Student: The target is a thioredoxin-like protein from Haliotis: MRVLDTKAEFDQILAGSPGKLIVVDFYATWCGPCVKIAPILKSLSEKYFQVMFFKVDVDNNSETSKACCISCMPTFKFYKNGQEVDKLEGADEEALEDKIRSNMK

The starting binder is a nanobody, numbered sequentially along its chain: EVQLVESGGGLVQPGGSLRLSCTASGMGSYKNTLGWYRQAPGNQRELAATISDGGSIKYADSVKGRFTISRDKNTVYLQMNSLKPEDTAVYYCHLVLVISPLLGRMYWGQGTQVTVSS

The predicted pose of the binder on its target:
């Protein structure tokens, strides 16, 4: 699962996949809930191979996390056609899969 | 209401030391992590150090061996030794409250300036 290291890289991936759902996991390595949900996110990326999954480390890419107004962790943001279409705050496995399914159509 | 009050910044010569402190209030009984981030002019904000209420500590590679984070209840300290000009930045106190087993909410202080210059 690709980690986006810069704001420019983040902007490029949002522009590059018309019609596809993009899921971005905003995390930190010191965030317990973020670490616990990581294996689940990997499994979901394998199950929903039509959906594009990326991660942003809020410490290594703070420009992106600031631009996206991240105030809670983990935060998952859902994008289609360069636009945020949904958001999930917190490591809720069931809600994460539900939002993937509802937004991938 | 959560409040973070920082102090201890200032002007210091290269090789010098400063000690930052930050007192957090309004945290209730939530588990939490306190820490310090810094932002130099023209750069993005970066982690310097964190310490959990359970004592788990993390440092950025750029400060390891020179900075020491510690805490006493709701007050976090950053002892900064062997300061270099590249340590010049605004230092922000950072708090994460674990408001549920699934969610951490982040809070920021107003920042304190540290300047390392001859």
């Amino acid at each position: 699962m690709r980690v986006l290291d810069t704001k420019a890289e983040f902007d490029q991936i949002l522009a590059g996949s018309p019609g596809k759902l993009i899921v971005v996991d905003f995390y930190a390595t010191w965030c317990g809930p973020c670490v616990k949900i990581a294996p689940i996110l990997k499994s979901l990326s394998e199950k929903y191979f039509q959906v594009m999954f990326f991660k942003v480390d809020v410490d290594n890419n703070s420009e992106t996390s600031k631009a996206c107004c991240i105030s809670c962790m983990p935060t998952f943001k859902f994008y289609k056609n360069g636009q945020e279409v949904d958001k999930l705050e917190g490591a809720d496995e069931e809600a994460l899969e539900d939002k993937i399914r509802s937004n991938m159509k | 209401e959560v409040q973070l009050v920082e102090s201890g910044g200032g002007l210091v010569q290269p090789g010098g030391s400063l000690r930052l402190s930050c007192t957090a209030s309004g945290m209730g009984s939530y588990k939490n992590t306190l820490g310090w981030y810094r932002q130099a002019p023209g750069n993005q904000r970066e982690l310097a150090a964190t310490i959990s209420d359970g004592g788990s500590i993390k440092y950025a590679d750029s400060v390891k061996g020179r900075f020491t984070i510690s805490r006493d209840k709701n007050t976090v300290y950053l002892q900064m030794n062997s300061l270099k000009p590249e340590d010049t930045a605004v230092y922000y106190c950072h708090l994460v409250l674990v408001i549920s087993p699934l969610l951490g909410r982040m809070y920021w202080g107003q920042g304190t300036q540290v300047t390392v210059s001859s």

Tutor: All the structures and binding outcomes here are computed, and none is measured.

Student: The first step changes the binder's His94 to Val. This CDR3 histidine rests against the target's Trp30. Does that make a better or a worse binder?

Tutor: A far worse one, by prediction. The binder no longer has a reliable modelled position on the target. Histidine's flat ring may suit the tryptophan in a way that short, branched valine cannot. The starting design remains our reference, the best so far.

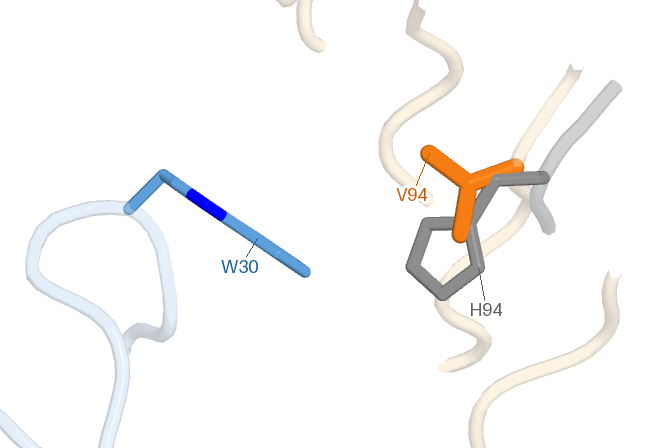
His94 to Val beside Trp30, with the old side chain gray, the new one orange and target residues blue. These views use one predicted model apiece and draw its polar contacts as dashes; the text counts only contacts that most of the models share.

Student: Next come the binder's Thr50 to Lys, Leu102 to Phe and Leu103 to Phe. Thr50, in CDR2, has no steady contact. In CDR3, Leu102 touches the target's Ala91, with a hydrogen bond between their backbones, and Leu103 lies against the target's Cys72, Glu89 and Gly90. Gain or loss?

Tutor: A large predicted loss, so the set is dropped. No dependable arrangement of the complex emerges. The rings could crowd the loop, or the new charge could be unwelcome, but this step cannot separate them.

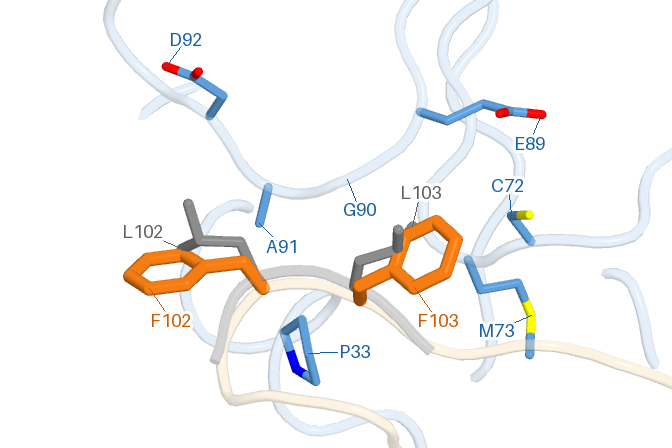
Leu102 to Phe and Leu103 to Phe near the target's Cys72, Glu89, Gly90 and Ala91.

Student: Does Leu103 to Tyr alone, at that same patch, strengthen, weaken or preserve binding?

Tutor: It weakens it greatly, by this estimate, and again the docking is uncertain. The space beside the target's Cys72 may not suit a rigid aromatic ring, which would also fit the previous step. Leucine stays.

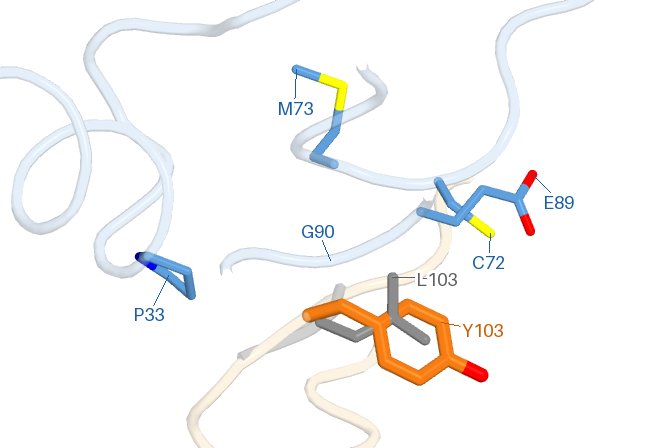
Leu103 to Tyr near the target's Cys72, Glu89 and Gly90.

Student: The binder's Met106, in CDR3, touches the target's Ile70, Ser71 and Met73, and pairs backbones with Ser71. Explain what Met106 to Leu does.

Tutor: It impairs predicted binding and leaves no trustworthy structure to inspect. Both residues are hydrophobic, so shape is the likely issue: leucine branches where methionine is slim and flexible. The reference stands.

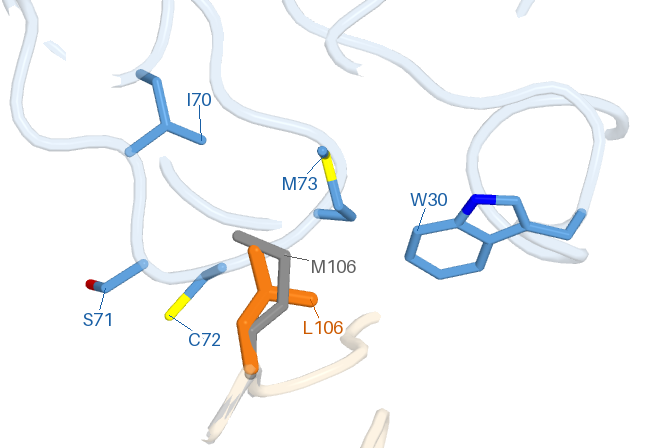
Met106 to Leu among the target's Trp30, Ile70, Ser71 and Met73.

Student: Take Ser56 to Ile, Gly104 to Val and Met106 to Phe together. The binder's Ser56, in CDR2, has no steady contact, Gly104 in CDR3 only pairs backbones with the target's Met73, and Met106 sits as before. Would the binder hold on more firmly?

Tutor: Yes, far more firmly in the prediction, and this becomes the reference. Val104 keeps the backbone bond and adds contact with the target's Cys31, Pro33 and Met73. Phe106 keeps methionine's contacts and also reaches Trp30 and Cys72, while Ile56 finds no steady partner. The binder's framework gains a hydrogen bond from Tyr37 to the target's Trp30, though bonds to the target's Thr29, Ser62 and Glu63 are lost. Covering more nonpolar surface plausibly helps, but no single substitution can be credited.

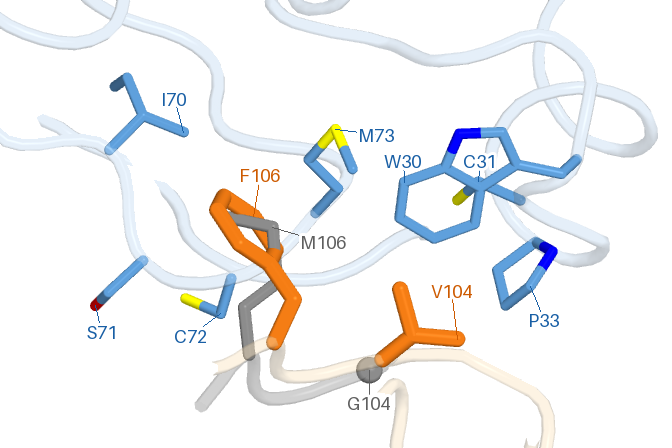
Gly104 to Val and Met106 to Phe against the target's Trp30, Cys31, Pro33, Ile70 and Met73.

Student: How would returning Phe106 to Met, amid those same neighbours, change engagement?

Tutor: It strengthens modelled engagement, giving a new reference that retains Ile56 and Val104. Met106 touches the target's Trp30, Ile70, Ser71 and Met73 and keeps the backbone bond. Its predecessor's contact with Cys72 disappears, as does the binder's Tyr37 bond to Trp30, so a flexible fit may matter more than extra contacts. The earlier gain evidently did not need phenylalanine.

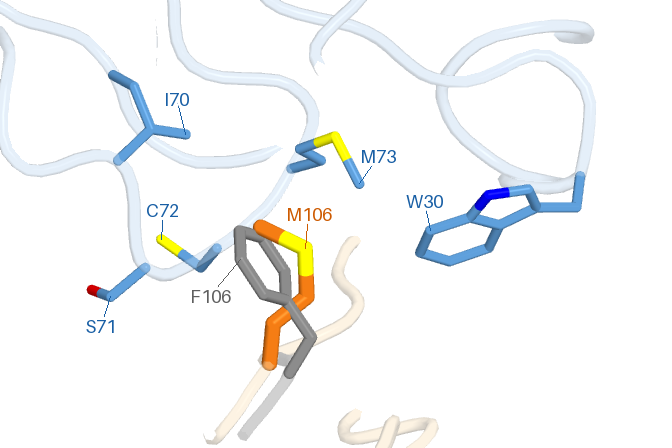
Phe106 to Met among the target's Trp30, Ile70, Ser71, Cys72 and Met73.

Student: The binder's Ser100, in CDR3, just grazes the target's Pro33. Is Ser100 to Ile better or worse?

Tutor: Far worse, as computed, so serine stays. Ile100 has no steady target contact, and the contacts do not explain so large a drop. Perhaps the loop needs a small or polar residue here to hold its shape.

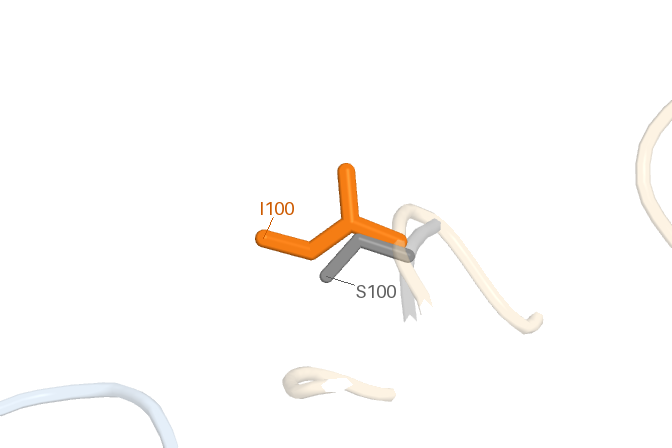
Ser100 to Ile, with no target residue close enough to be drawn.

Student: Would Leu102 to Thr be a gain or a loss, given the leucine's contact and backbone bond with the target's Ala91?

Tutor: Neither, in the prediction, and the reference keeps leucine. Threonine preserves both interactions, which suggests that this position works largely through its backbone.

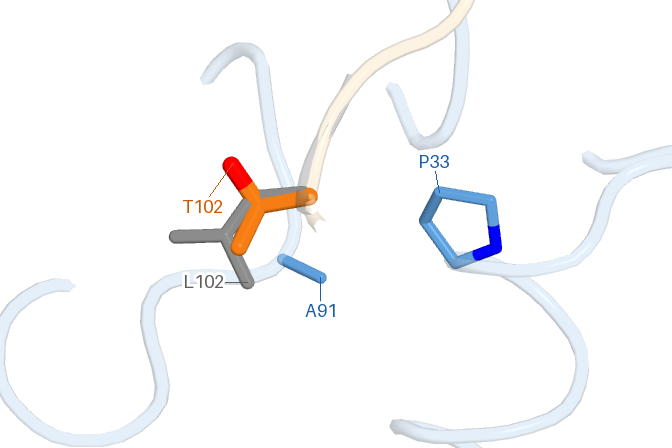
Leu102 to Thr near the target's Pro33 and Ala91.

Student: The binder's Pro101, also in CDR3, only brushes the target's Pro33. What is your estimate for Pro101 to Ile?

Tutor: Binding is about preserved, by this estimate, and the reference is unchanged. Isoleucine makes the same faint contact, so proline's rigid ring seems dispensable here.

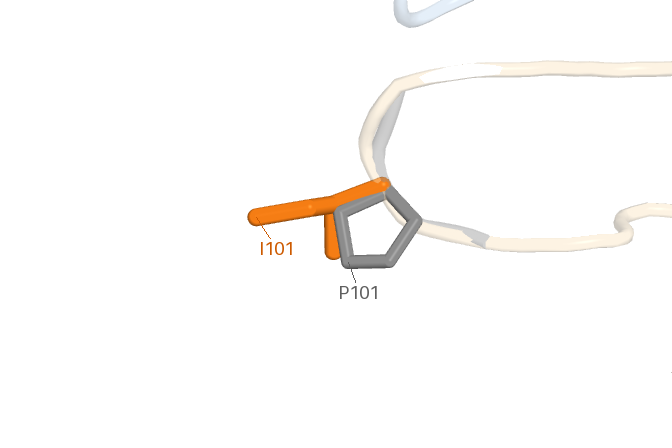
Pro101 to Ile, with no target residue near enough to show.

Student: In the reference, the binder's Leu103 leans on the target's Cys72. Explain what Leu103 to Gly does.

Tutor: It impairs predicted binding and is discarded. Glycine only skims the target's Pro33 and Met73, and the binder's neighbouring Val104 loses contact with Cys31 and Pro33. Leucine probably steadies the loop as well as covering Cys72. Given the tyrosine result, a medium aliphatic side chain seems to fit best.

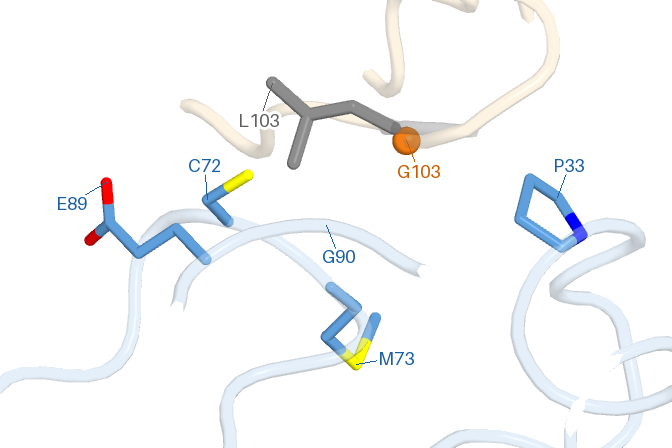
Leu103 to Gly near the target's Pro33, Cys72 and Met73.

Student: With Ser100 to Phe, replacing that slight touch on the target's Pro33, would the binder hold more firmly?

Tutor: No, less firmly by prediction, so serine stays again. Phe100 finds no steady partner, and the loop's contacts shift: Leu102 stops resting on the target's Ala91, Leu103 gains Gly90, and Val104 trades Pro33 for Trp30. Both hydrophobic replacements may disturb the loop, though size alone cannot explain it, since isoleucine fares worse.

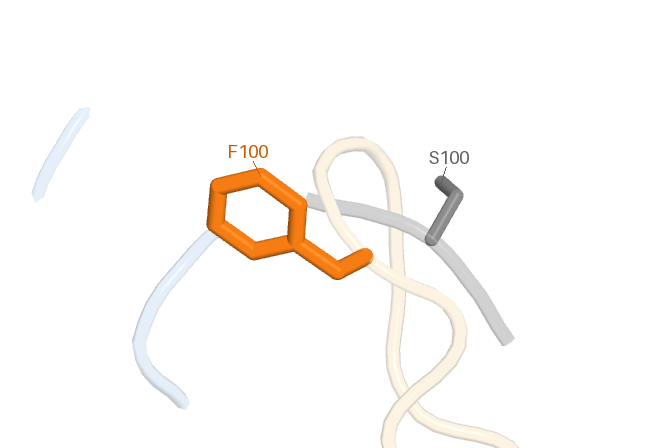
Ser100 to Phe, with no target residue within drawing range.

Student: The binder's Val104 touches the target's Cys31, Pro33 and Met73. How would Val104 to Phe change engagement?

Tutor: It leaves modelled engagement about the same, and valine is retained. The ring keeps Cys31, Pro33 and the backbone bond to Met73, while exchanging its other contact with Met73 for one with Trp30. This spot apparently accepts nonpolar side chains of quite different sizes.

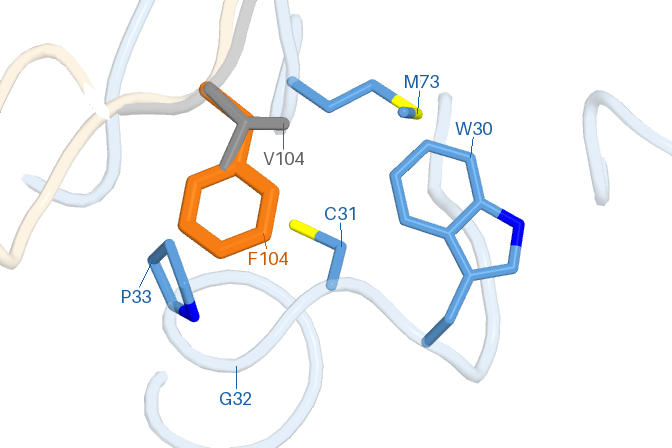
Val104 to Phe beside the target's Trp30, Cys31, Pro33 and Met73.

Student: Now Val96 to Ile, Leu102 to Val and Met106 to Ser. The binder's Val96, in CDR3, touches the target's Trp30, Leu102 pairs with Ala91, and Met106 spans Trp30, Ile70, Ser71 and Met73. Better or worse?

Tutor: Far worse, the prediction says, and none is kept. Ile96 and Val102 maintain the old contacts, but Ser106 retains only Trp30 and loses the backbone bond. In the framework, the binder's Tyr37 lets go of the target's Asp59, and Gln44 of Asn61. Shortening residue 106 is the likeliest cause, although it is not isolated.

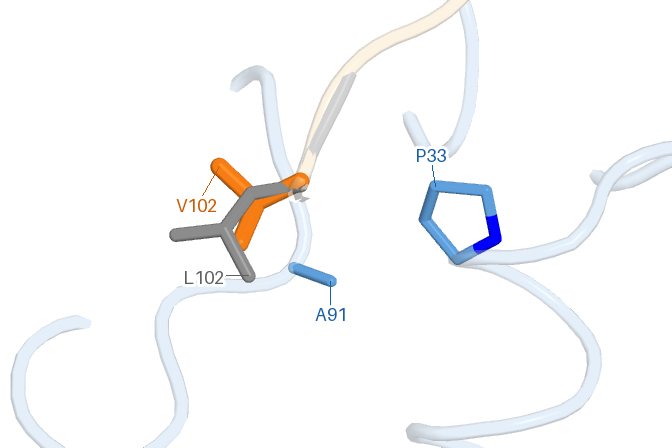
Leu102 to Val, one of this step's substitutions, near the target's Pro33 and Ala91.

Student: Would Met106 to Lys alone, in that same site, be a gain or a loss?

Tutor: A large predicted loss, so methionine stays. Lysine keeps the backbone bond and touches the target's Ser71 and Met73, but loses Trp30 and Ile70. It is long and flexible like methionine, yet its charged tip is probably unwelcome among these hydrophobic residues.

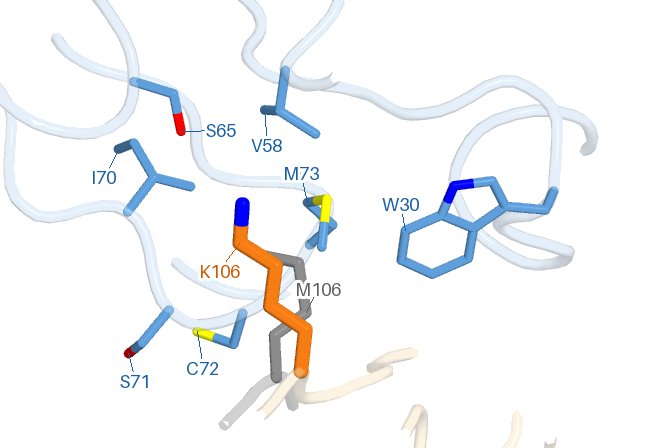
Met106 to Lys among the target's Trp30, Ile70, Ser71 and Met73.

Student: Does Val104 to Asn, where valine meets the target's Cys31, Pro33 and Met73, strengthen, weaken or preserve binding?

Tutor: It weakens it, by this estimate, and is set aside. Asparagine keeps Cys31, Pro33 and the backbone bond but no longer nestles against Met73. Phenylalanine gives up that contact too without a penalty, so the likelier problem is a polar amide on a nonpolar patch.

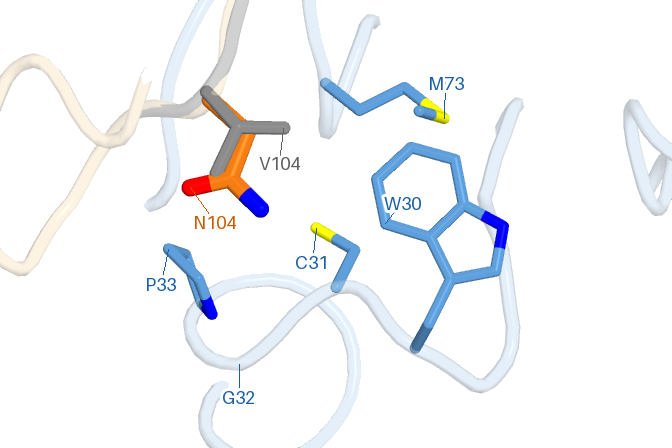
Val104 to Asn beside the target's Cys31, Pro33 and Met73.

Student: Explain what Val96 to Trp, Leu102 to Asn and Arg105 to Tyr do together. These CDR3 residues touch the target's Trp30, Ala91 and Cys72, respectively.

Tutor: They impair predicted binding, and the reference holds. Each new residue keeps its partner, but elsewhere the binder's His94 loses the target's Trp30, Val104 stops resting on Met73, and Gln44 loses a hydrogen bond to Ser62. The bulky Trp96 may displace His94, though the blame cannot be assigned.

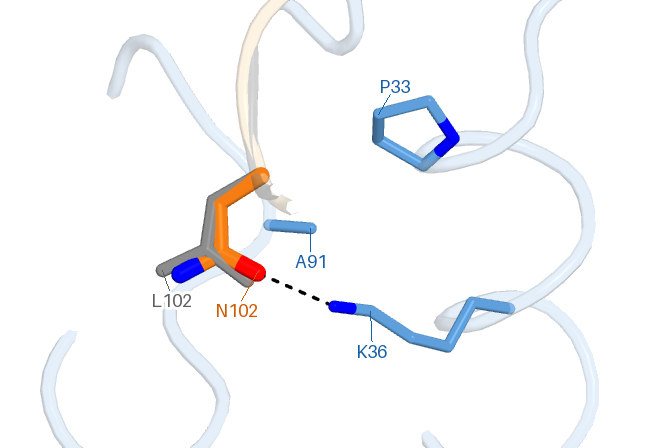
Leu102 to Asn, one of this step's substitutions, near the target's Pro33, Lys36 and Ala91.

Student: Which design comes out best overall?

Tutor: The one from step six, carrying Ser56 to Ile and Gly104 to Val. It is predicted to bind far better than the start, with a confidently modelled interface. Val104's new contacts make it the likelier contributor, but the two are never separated.

Its sequence is: EVQLVESGGGLVQPGGSLRLSCTASGMGSYKNTLGWYRQAPGNQRELAATISDGGIIKYADSVKGRFTISRDKNTVYLQMNSLKPEDTAVYYCHLVLVISPLLVRMYWGQGTQVTVSS

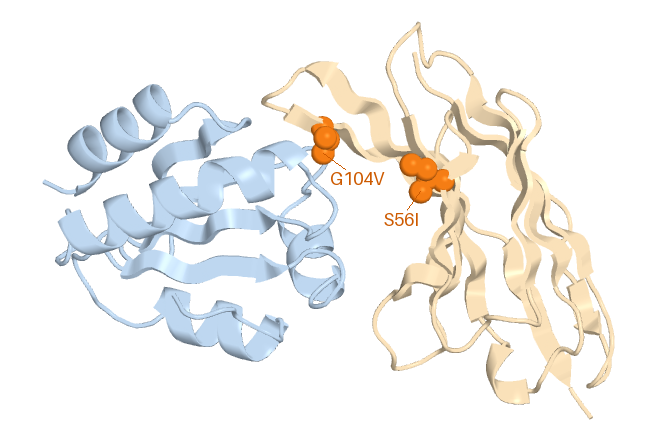
The whole final complex, with the target pale blue, the binder pale orange and the substituted Ile56 and Val104 side chains as orange spheres.

Student: What does this target want from a binder?

Tutor: The predictions favor a CDR3 that bonds through its backbone, from positions 102, 104 and 106 to the target's Ala91, Met73 and Ser71, while covering the nonpolar surface around Trp30. On the binder, they favor methionine at 106, valine or phenylalanine at 104, leucine at 103, histidine at 94 and serine at 100. Positions 101 and 102 look more forgiving. Framework residues Tyr37, Gln44 and Arg45 add hydrogen bonds to the target's Asp59, Asn60 and Ser62, though none is varied here.

The predictions argue against lysine or leucine at 106, a polar amide at 104, tyrosine or glycine at 103, valine at 94, and bulky hydrophobic residues at 100, even though that position hardly meets the target.